Interviewer: The target is a bacterial 4Fe-4S ferredoxin-type domain-containing protein: MQLKMPWIDRALCKRELDCKAALNCKKKAFHVQPASMDEPGLAAEFPLIDLEECKRCGDCEKACANHAVKMI

The starting nanobody, numbered sequentially along its chain, is: QVKLEESGGGLVQAGRSLRLSCAASEHLSRYYMVGWFRQAPGKERESVAVILSRKGSTSYADSVKGRFTISRDNAKKTLYLQMNSLKPEDTAVYYCAAFRYVYPDDASWGQGTQVTVSS

Co-folded model of the target and the binder:
Amino acid sequence: MQLKMPWIDRALCKRELDCKAALNCKKKAFHVQPASMDEPGLAAEFPLIDLEECKRCGDCEKACANHAVKMI
Amino acid sequence: QVKLEESGGGLVQAGRSLRLSCAASEHLSRYYMVGWFRQAPGKERESVAVILSRKGSTSYADSVKGRFTISRDNAKKTLYLQMNSLKPEDTAVYYCAAFRYVYPDDASWGQGTQVTVSS
């Protein structure tokens, strides 16, 4: 099993509701939620990753154009 | 913020063993992930071995798999790294770390312990 794991650099993450890293996670281990359900247009919360479900494929690193996801 | 203190580093010949310890100021089971990382001169810090707290799953870097074993003693608040069959490329400062989640800026790190492996 590859040790490298996804890490989220919160300084680079733009908290997008349509986060490509989350959309491209086949195991659905990478989650994004809106910051508020009552105020459309607000940024998402920072992503959450379930490392027990994650298969460490690296697709999230490749998908994030902001380079906020790093496999380390 | 948990305080972490590494010990057990030193100078050893290739092929020998060392056991690193990391004493924590609180129970490590409270953290999402705990582990050992290392940084060689001029290189980025890299993951060596980790334990995920929910299931106790362990993971190792390919370069150390079969040679290193991570373990913890929750009662003693201590994380261990048994390093067997050491190679010169294992030379680095070894850090223990505890993570509340997957954000590097939210981690607690020890001060590091030097491991030097000579030919």
């Amino acid at each position: 099993m590859q040790l490298k794991m996804p890490w989220i650099d919160r300084a680079l993450c733009k908290r997008e509701l349509d986060c490509k890293a989350a959309l491209n996670c086949k195991k659905k281990a990478f989650h994004v939620q809106p910051a508020s359900m009552d105020e459309p247009g607000l940024a998402a919360e920072f992503p959450l990753i379930d490392l027990e479900e994650c298969k460490r494929c690296g697709d999230c690193e490749k998908a994030c154009a902001n380079h906020a996801v790093k496999m380390i | 913020q948990v305080k972490l203190e590494e010990s057990g580093g030193g100078l050893v010949q290739a092929g020998r063993s060392l056991r690193l310890s990391c004493a924590a100021s609180e129970h490590l089971s409270r953290y999402y992930m705990v582990g050992w990382f290392r940084q060689a001169p001029g290189k980025e810090r890299e993951s060596v071995a980790v334990i995920l707290s929910r299931k106790g799953s362990t993971s190792y870097a390919d370069s150390v798999k079969g040679r290193f074993t991570i373990s913890r003693d929750n009662a003693k608040k201590t994380l261990y790294l048994q390093m067997n069959s050491l190679k010169p490329e294992d030379t680095a400062v070894y850090y223990c770390a505890a993570f509340r989640y997957v954000y590097p800026d939210d981690a607690s790190w020890g001060q590091g312990t030097q491991v030097t492996v000579s030919s």

Designer: Every structure here, and every gain, loss or lack of change, is a computed estimate rather than a measurement.

Interviewer: Take L52Q, in the binder's CDR2. Leu52 rests against the target's Leu51 and Glu52. What happens?

Designer: It is predicted to weaken binding. No reliable pose emerges, but a polar amide probably suits the target's Leu51 poorly.

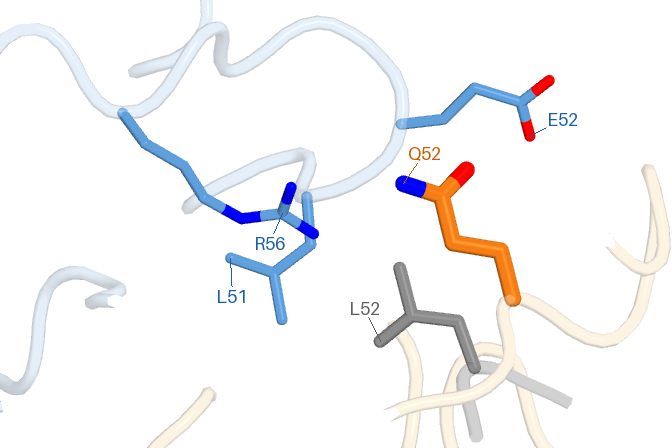
L52Q near target Leu51, Glu52 and Arg56, with the old side chain gray, the new orange and the target blue. In every panel, a dashed line is a polar contact in that particular model; the text counts only contacts that most of the models share.

Interviewer: And Y101H, in CDR3, where Tyr101 only grazes target Trp7 and Leu48?

Designer: This design is predicted to bind more tightly and becomes the parent. His101 settles against Leu48, perhaps because the smaller ring fits better, and binder Arg54 gains a salt bridge with target Glu53.

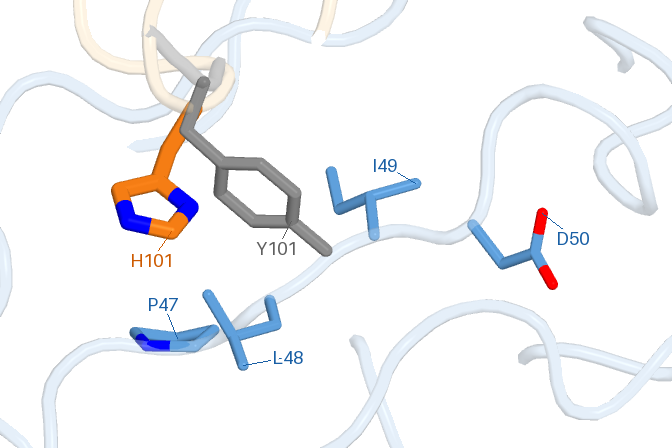
Y101H beside target Leu48 and Ile49.

Interviewer: Next come L52V, K55R, F99S and V102P. Leu52 touches target Leu51 and Glu52, Lys55 engages Glu52 and Glu53, and Phe99 meets Trp7. Val102 contacts Trp7, Ile8, Ile49 and Leu51.

Designer: Together they are predicted to strengthen binding, and all carry forward. Val52 retains Leu51, Arg55 forms a salt bridge with Glu52, and Ser99 still meets Trp7. Pro102 keeps valine's backbone hydrogen bond to Ile8 and reaches Leu48. Proline may stiffen the loop, though no replacement can be credited alone.

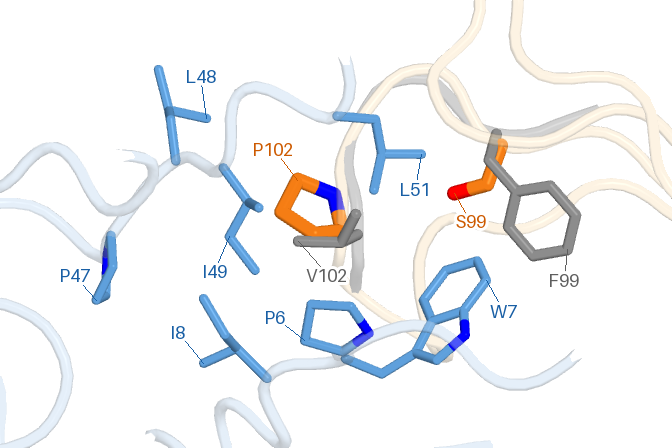
V102P and F99S around target Trp7, Ile8, Leu48 and Ile49.

Interviewer: What about S57I? CDR2's Ser57 only brushes target Met1.

Designer: Binding is predicted to weaken. Ile57 finds no lasting partner, and binder Val50 loses target Leu3, so the added bulk may shift the fit without compensation.

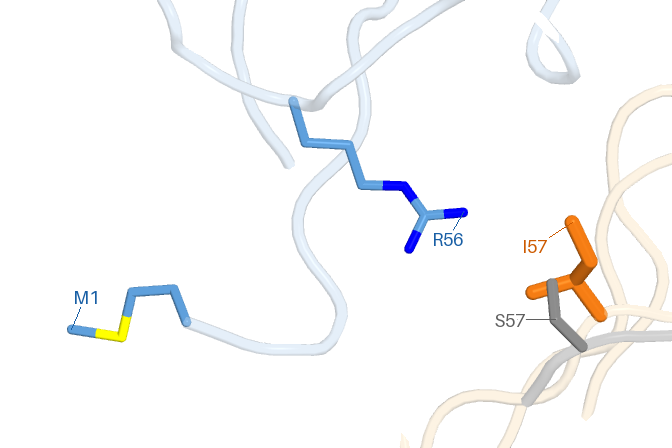
S57I near target Met1 and Arg56.

Interviewer: Now Y32F and P104I. CDR1's Tyr32 touches target Met5, Trp7, Ile49 and Leu51 and hydrogen-bonds to Pro6's backbone. CDR3's Pro104 touches Trp7.

Designer: The pair is predicted to strengthen binding greatly, giving a new parent. Phe32 keeps Trp7, Ile49 and Leu51. Ile104 spreads across Trp7, Ile8, Asp9 and Ile72 and adds a backbone hydrogen bond to Ile8. Unlike proline, isoleucine has a backbone NH to donate, which may help, but the two effects aren't separated.

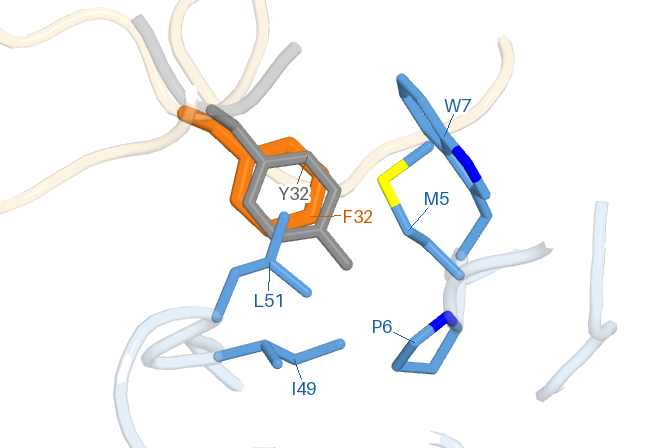
Y32F among target Pro6, Trp7, Ile49 and Leu51.

Interviewer: How do G56D and Y103G fare? Gly56's backbone bonds to target Glu52. Tyr103 lies against Ile8, Arg10 and Phe46 and hydrogen-bonds to Pro47's backbone.

Designer: The design is predicted to bind far more weakly, and its placement is uncertain. Removing the ring or putting an acid beside Glu52 could each be responsible.

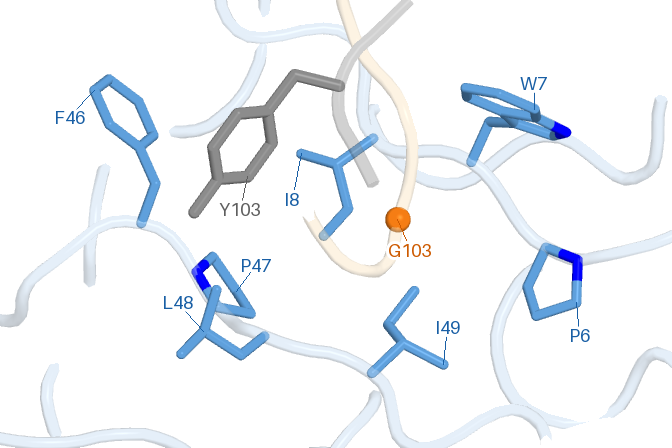
Y103G laid onto the parent's pose, near target Ile8, Phe46 and Pro47.

Interviewer: Consider S53G, R55K, S99D and I104L. Ser53 skims target Asp50 through Glu52, Arg55 pairs with Glu52, Ser99 meets Trp7, and Ile104 spans Trp7 through Asp9 plus Ile72.

Designer: These are predicted to weaken binding sharply. Gly53 and Lys55 scarcely reach Glu52, Leu104 loses Ile72, and Asp99 sets a charge against Trp7. Binder Phe32 also loses Trp7 and Ile49. Several losses probably add up.

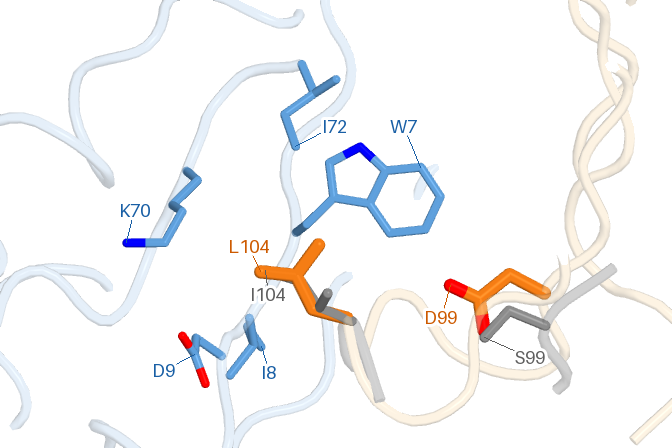
I104L and S99D near target Trp7, Ile8 and Ile72.

Interviewer: Then Y31E, S53G, S57I and S59R? Tyr31 has no stable contact, and Ser53 still skims the target. Ser57 now hydrogen-bonds to target Glu52, while Ser59 touches Leu3 and bonds to Arg56.

Designer: This combination is predicted to bind more tightly and becomes the parent. Arg59 lies along Leu3 and Arg56 and bonds to Leu51's backbone, which may outweigh the repulsion between arginines. Glu31 and Gly53 contribute little contact. Ile57 now rests on Glu52, so its earlier cost may depend on its neighbors.

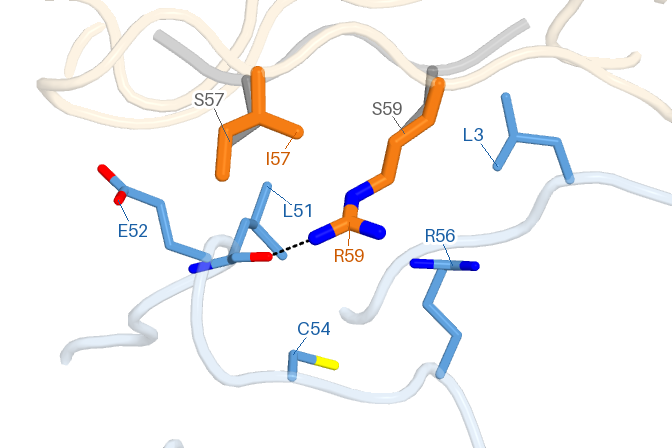
S59R and S57I near target Leu3, Leu51, Glu52 and Arg56.

Interviewer: What of Y103I and A107F, both in CDR3? Tyr103 sits among target Ile8, Arg10, Phe46 and Pro47, and Ala107 touches Trp7.

Designer: Much weaker binding is predicted, without a dependable pose. Isoleucine lacks tyrosine's ring and hydroxyl, and phenylalanine may crowd Trp7.

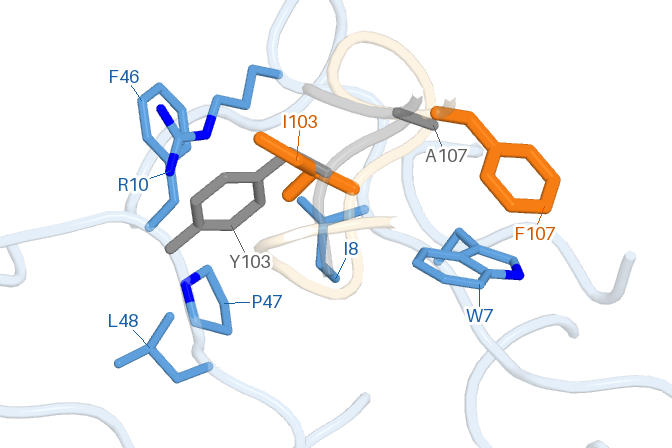
Y103I and A107F near target Trp7, Arg10 and Phe46.

Interviewer: And F32N with S99T? Phe32 covers target Trp7, Ile49 and Leu51, while Ser99 adjoins Trp7.

Designer: They are predicted to weaken binding. Thr99 keeps Trp7, but Asn32 hardly reaches Ile49 and Leu51. A small polar group likely covers this hydrophobic patch poorly.

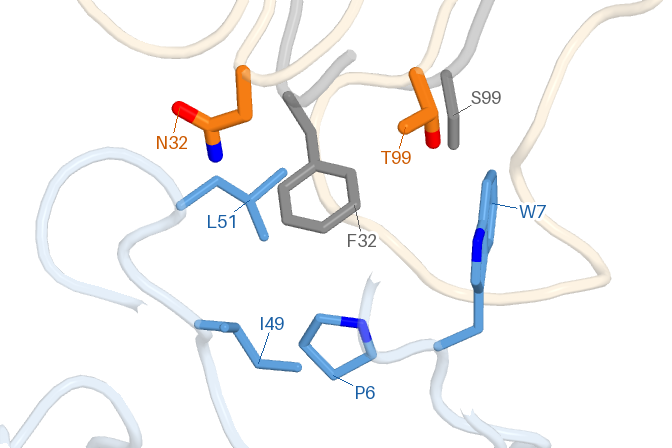
F32N and S99T near target Trp7, Ile49 and Leu51.

Interviewer: What does P102G do? Pro102 contacts target Ile8, Leu48 and Ile49.

Designer: The design is predicted to bind more weakly. Gly102 keeps only the backbone bond to Ile8, and binder Phe32 and Tyr103 lose contacts too. Proline's ring probably both fills space and steadies the loop.

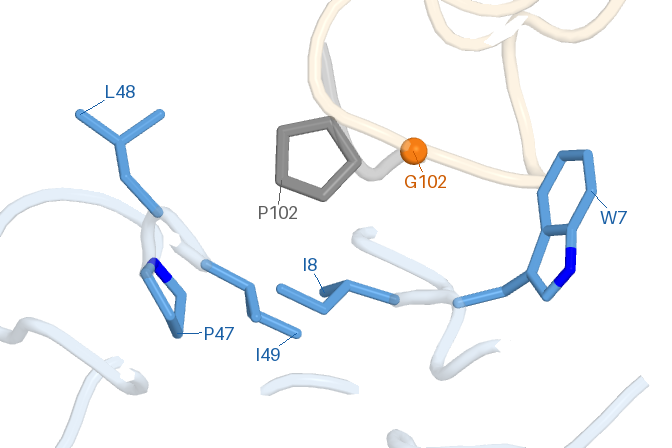
P102G beside target Ile8, Leu48 and Ile49.

Interviewer: Take R59S and D105N. Arg59 reaches target Leu3, Leu51 and Arg56, and CDR3's Asp105 forms a salt bridge with Arg10.

Designer: They are predicted to weaken binding substantially. Ser59 retains only Leu3. Asn105 hydrogen-bonds to Asp9 and Arg10's backbone, apparently too little to offset the lost charge pair and arginine's reach.

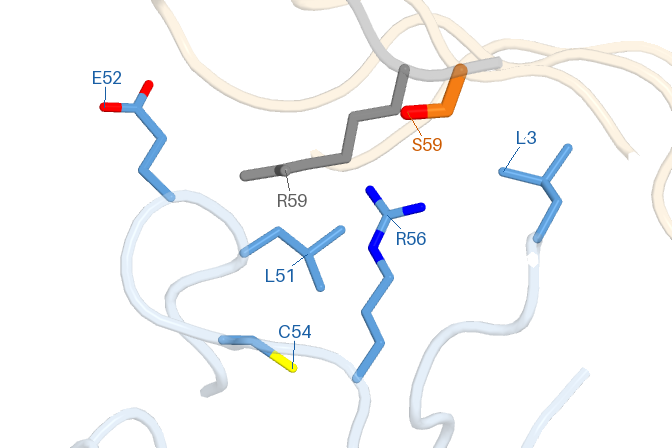
R59S near target Leu3, Leu51 and Arg56.

Interviewer: And I57L, where Ile57 leans on target Glu52?

Designer: Predicted binding is essentially unchanged, and the parent stays. Leucine makes the same contact, suggesting that branching matters little here.

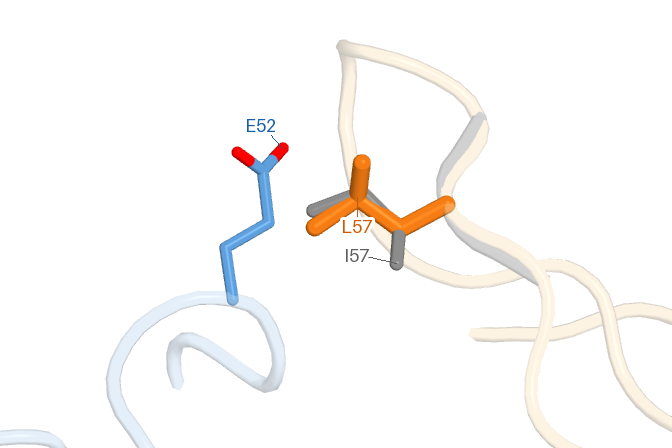
I57L beside target Glu52.

Interviewer: Now F32L, R54K, S99F and I104Q. Phe32, Ser99 and Ile104 surround target Trp7, while Arg54's backbone bonds to Glu52.

Designer: This design is predicted to bind far more weakly. Lys54 keeps its bond and Phe99 touches Trp7, but Leu32 retains only Leu51, and Gln104 only Ile72 and the Ile8 backbone bond. Thinner hydrophobic cover around Trp7 is a plausible cause.

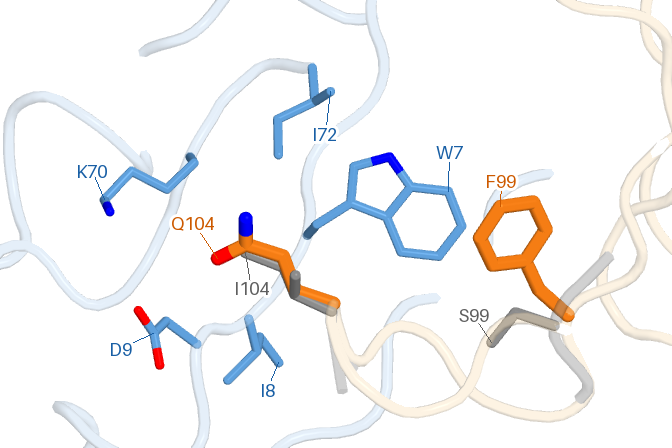
I104Q and S99F near target Trp7, Ile8 and Ile72.

Interviewer: What about V52G, G53S, R55Q and I104N? Val52 touches target Leu51, Gly53 grazes Glu52, Arg55 pairs with it, and Ile104 spans Trp7 to Ile72.

Designer: They are predicted to weaken binding greatly, leaving no trustworthy pose. Two hydrophobic side chains and a positive charge vanish together, so the cause can't be singled out.

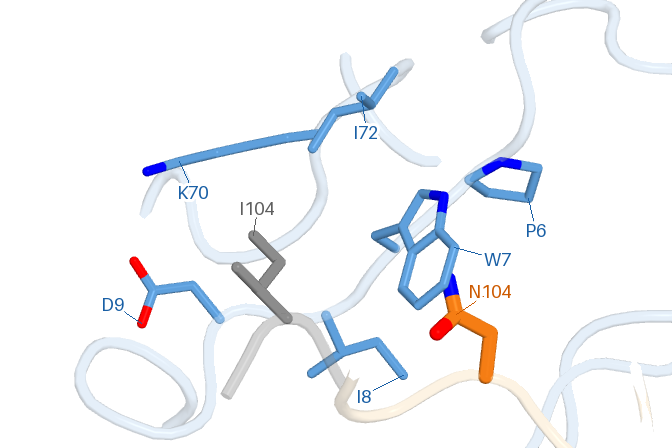
I104N laid onto the parent's pose, near target Trp7, Ile8 and Ile72.

Interviewer: And D105N with D106G? Asp105 pairs with target Arg10, which Asp106 only brushes.

Designer: Binding is predicted to be much weaker. Asn105 touches Arg10 without a salt bridge, and Gly106 remains peripheral. Both Asn105 designs suggest that negative charge matters here, though neither isolates it.

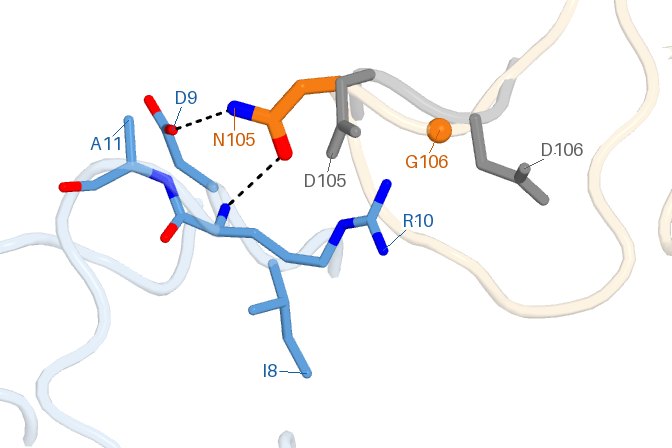
D105N and D106G near target Asp9 and Arg10.

Interviewer: Consider V52P, R59E, P102L and Y103T. Val52 meets target Leu51; Arg59 meets Leu3, Leu51 and Arg56; Pro102 meets Ile8, Leu48 and Ile49; and Tyr103 meets Ile8, Arg10, Phe46 and Pro47.

Designer: The design is predicted to bind much more weakly. Pro52 keeps Leu51, and Glu59 gains a salt bridge with Arg56. However, Leu102 shifts to Trp7 and Leu51, binder Phe32 loses both, and Thr103 retains only Arg10. The disrupted packing probably outweighs the new charge pair.

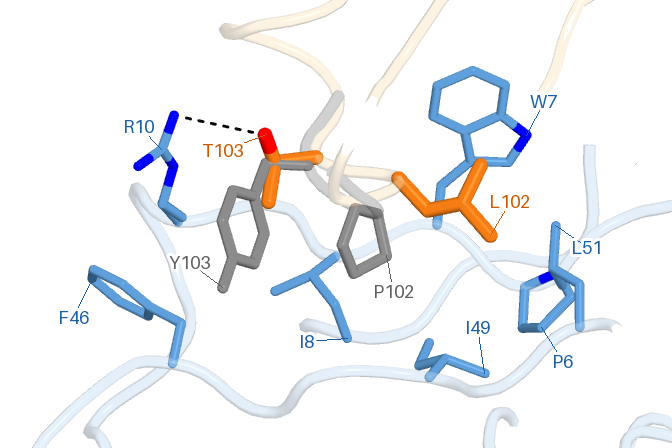
P102L and Y103T near target Trp7, Ile8, Arg10 and Phe46.

Interviewer: Which design comes out best overall?

Designer: The parent formed by adding Y31E, S53G, S57I and S59R, which is predicted to bind far more tightly than the start, with a confidently modelled interface: QVKLEESGGGLVQAGRSLRLSCAASEHLSREFMVGWFRQAPGKERESVAVIVGRRGITRYADSVKGRFTISRDNAKKTLYLQMNSLKPEDTAVYYCAASRHPYIDDASWGQGTQVTVSS

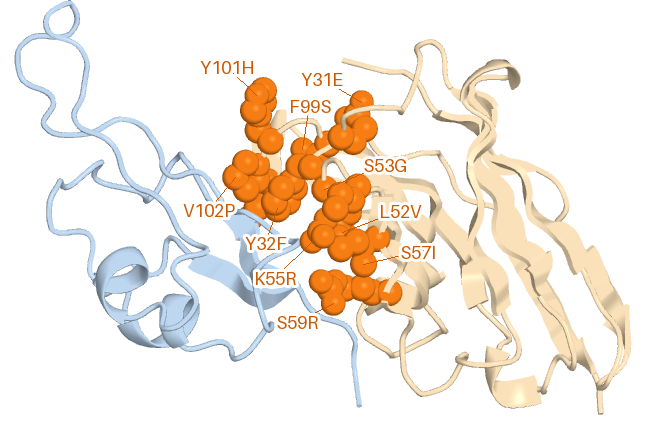
The final complex, with the target pale blue, the binder pale orange and side chains differing from the start as orange spheres.

Interviewer: What does this target want from a binder?

Designer: The predictions favor hydrophobic cover over target Trp7, Ile8, Ile49 and Leu51, supplied by binder Phe32, Pro102 and Ile104, with backbone hydrogen bonds to Ile8. They favor Tyr103 against Phe46 and an acid at 105 facing Arg10. In CDR2, they favor a hydrophobic residue at 52, Arg55 pairing with target Glu52, and Arg59 reaching Leu51's backbone. Position 57 accepts isoleucine or leucine in this setting.

They disfavor glutamine at 52 and glycine at 102. On evidence from combined replacements, they also argue against polar residues at 32 or 104, losing the ring at 103, and neutralizing 105.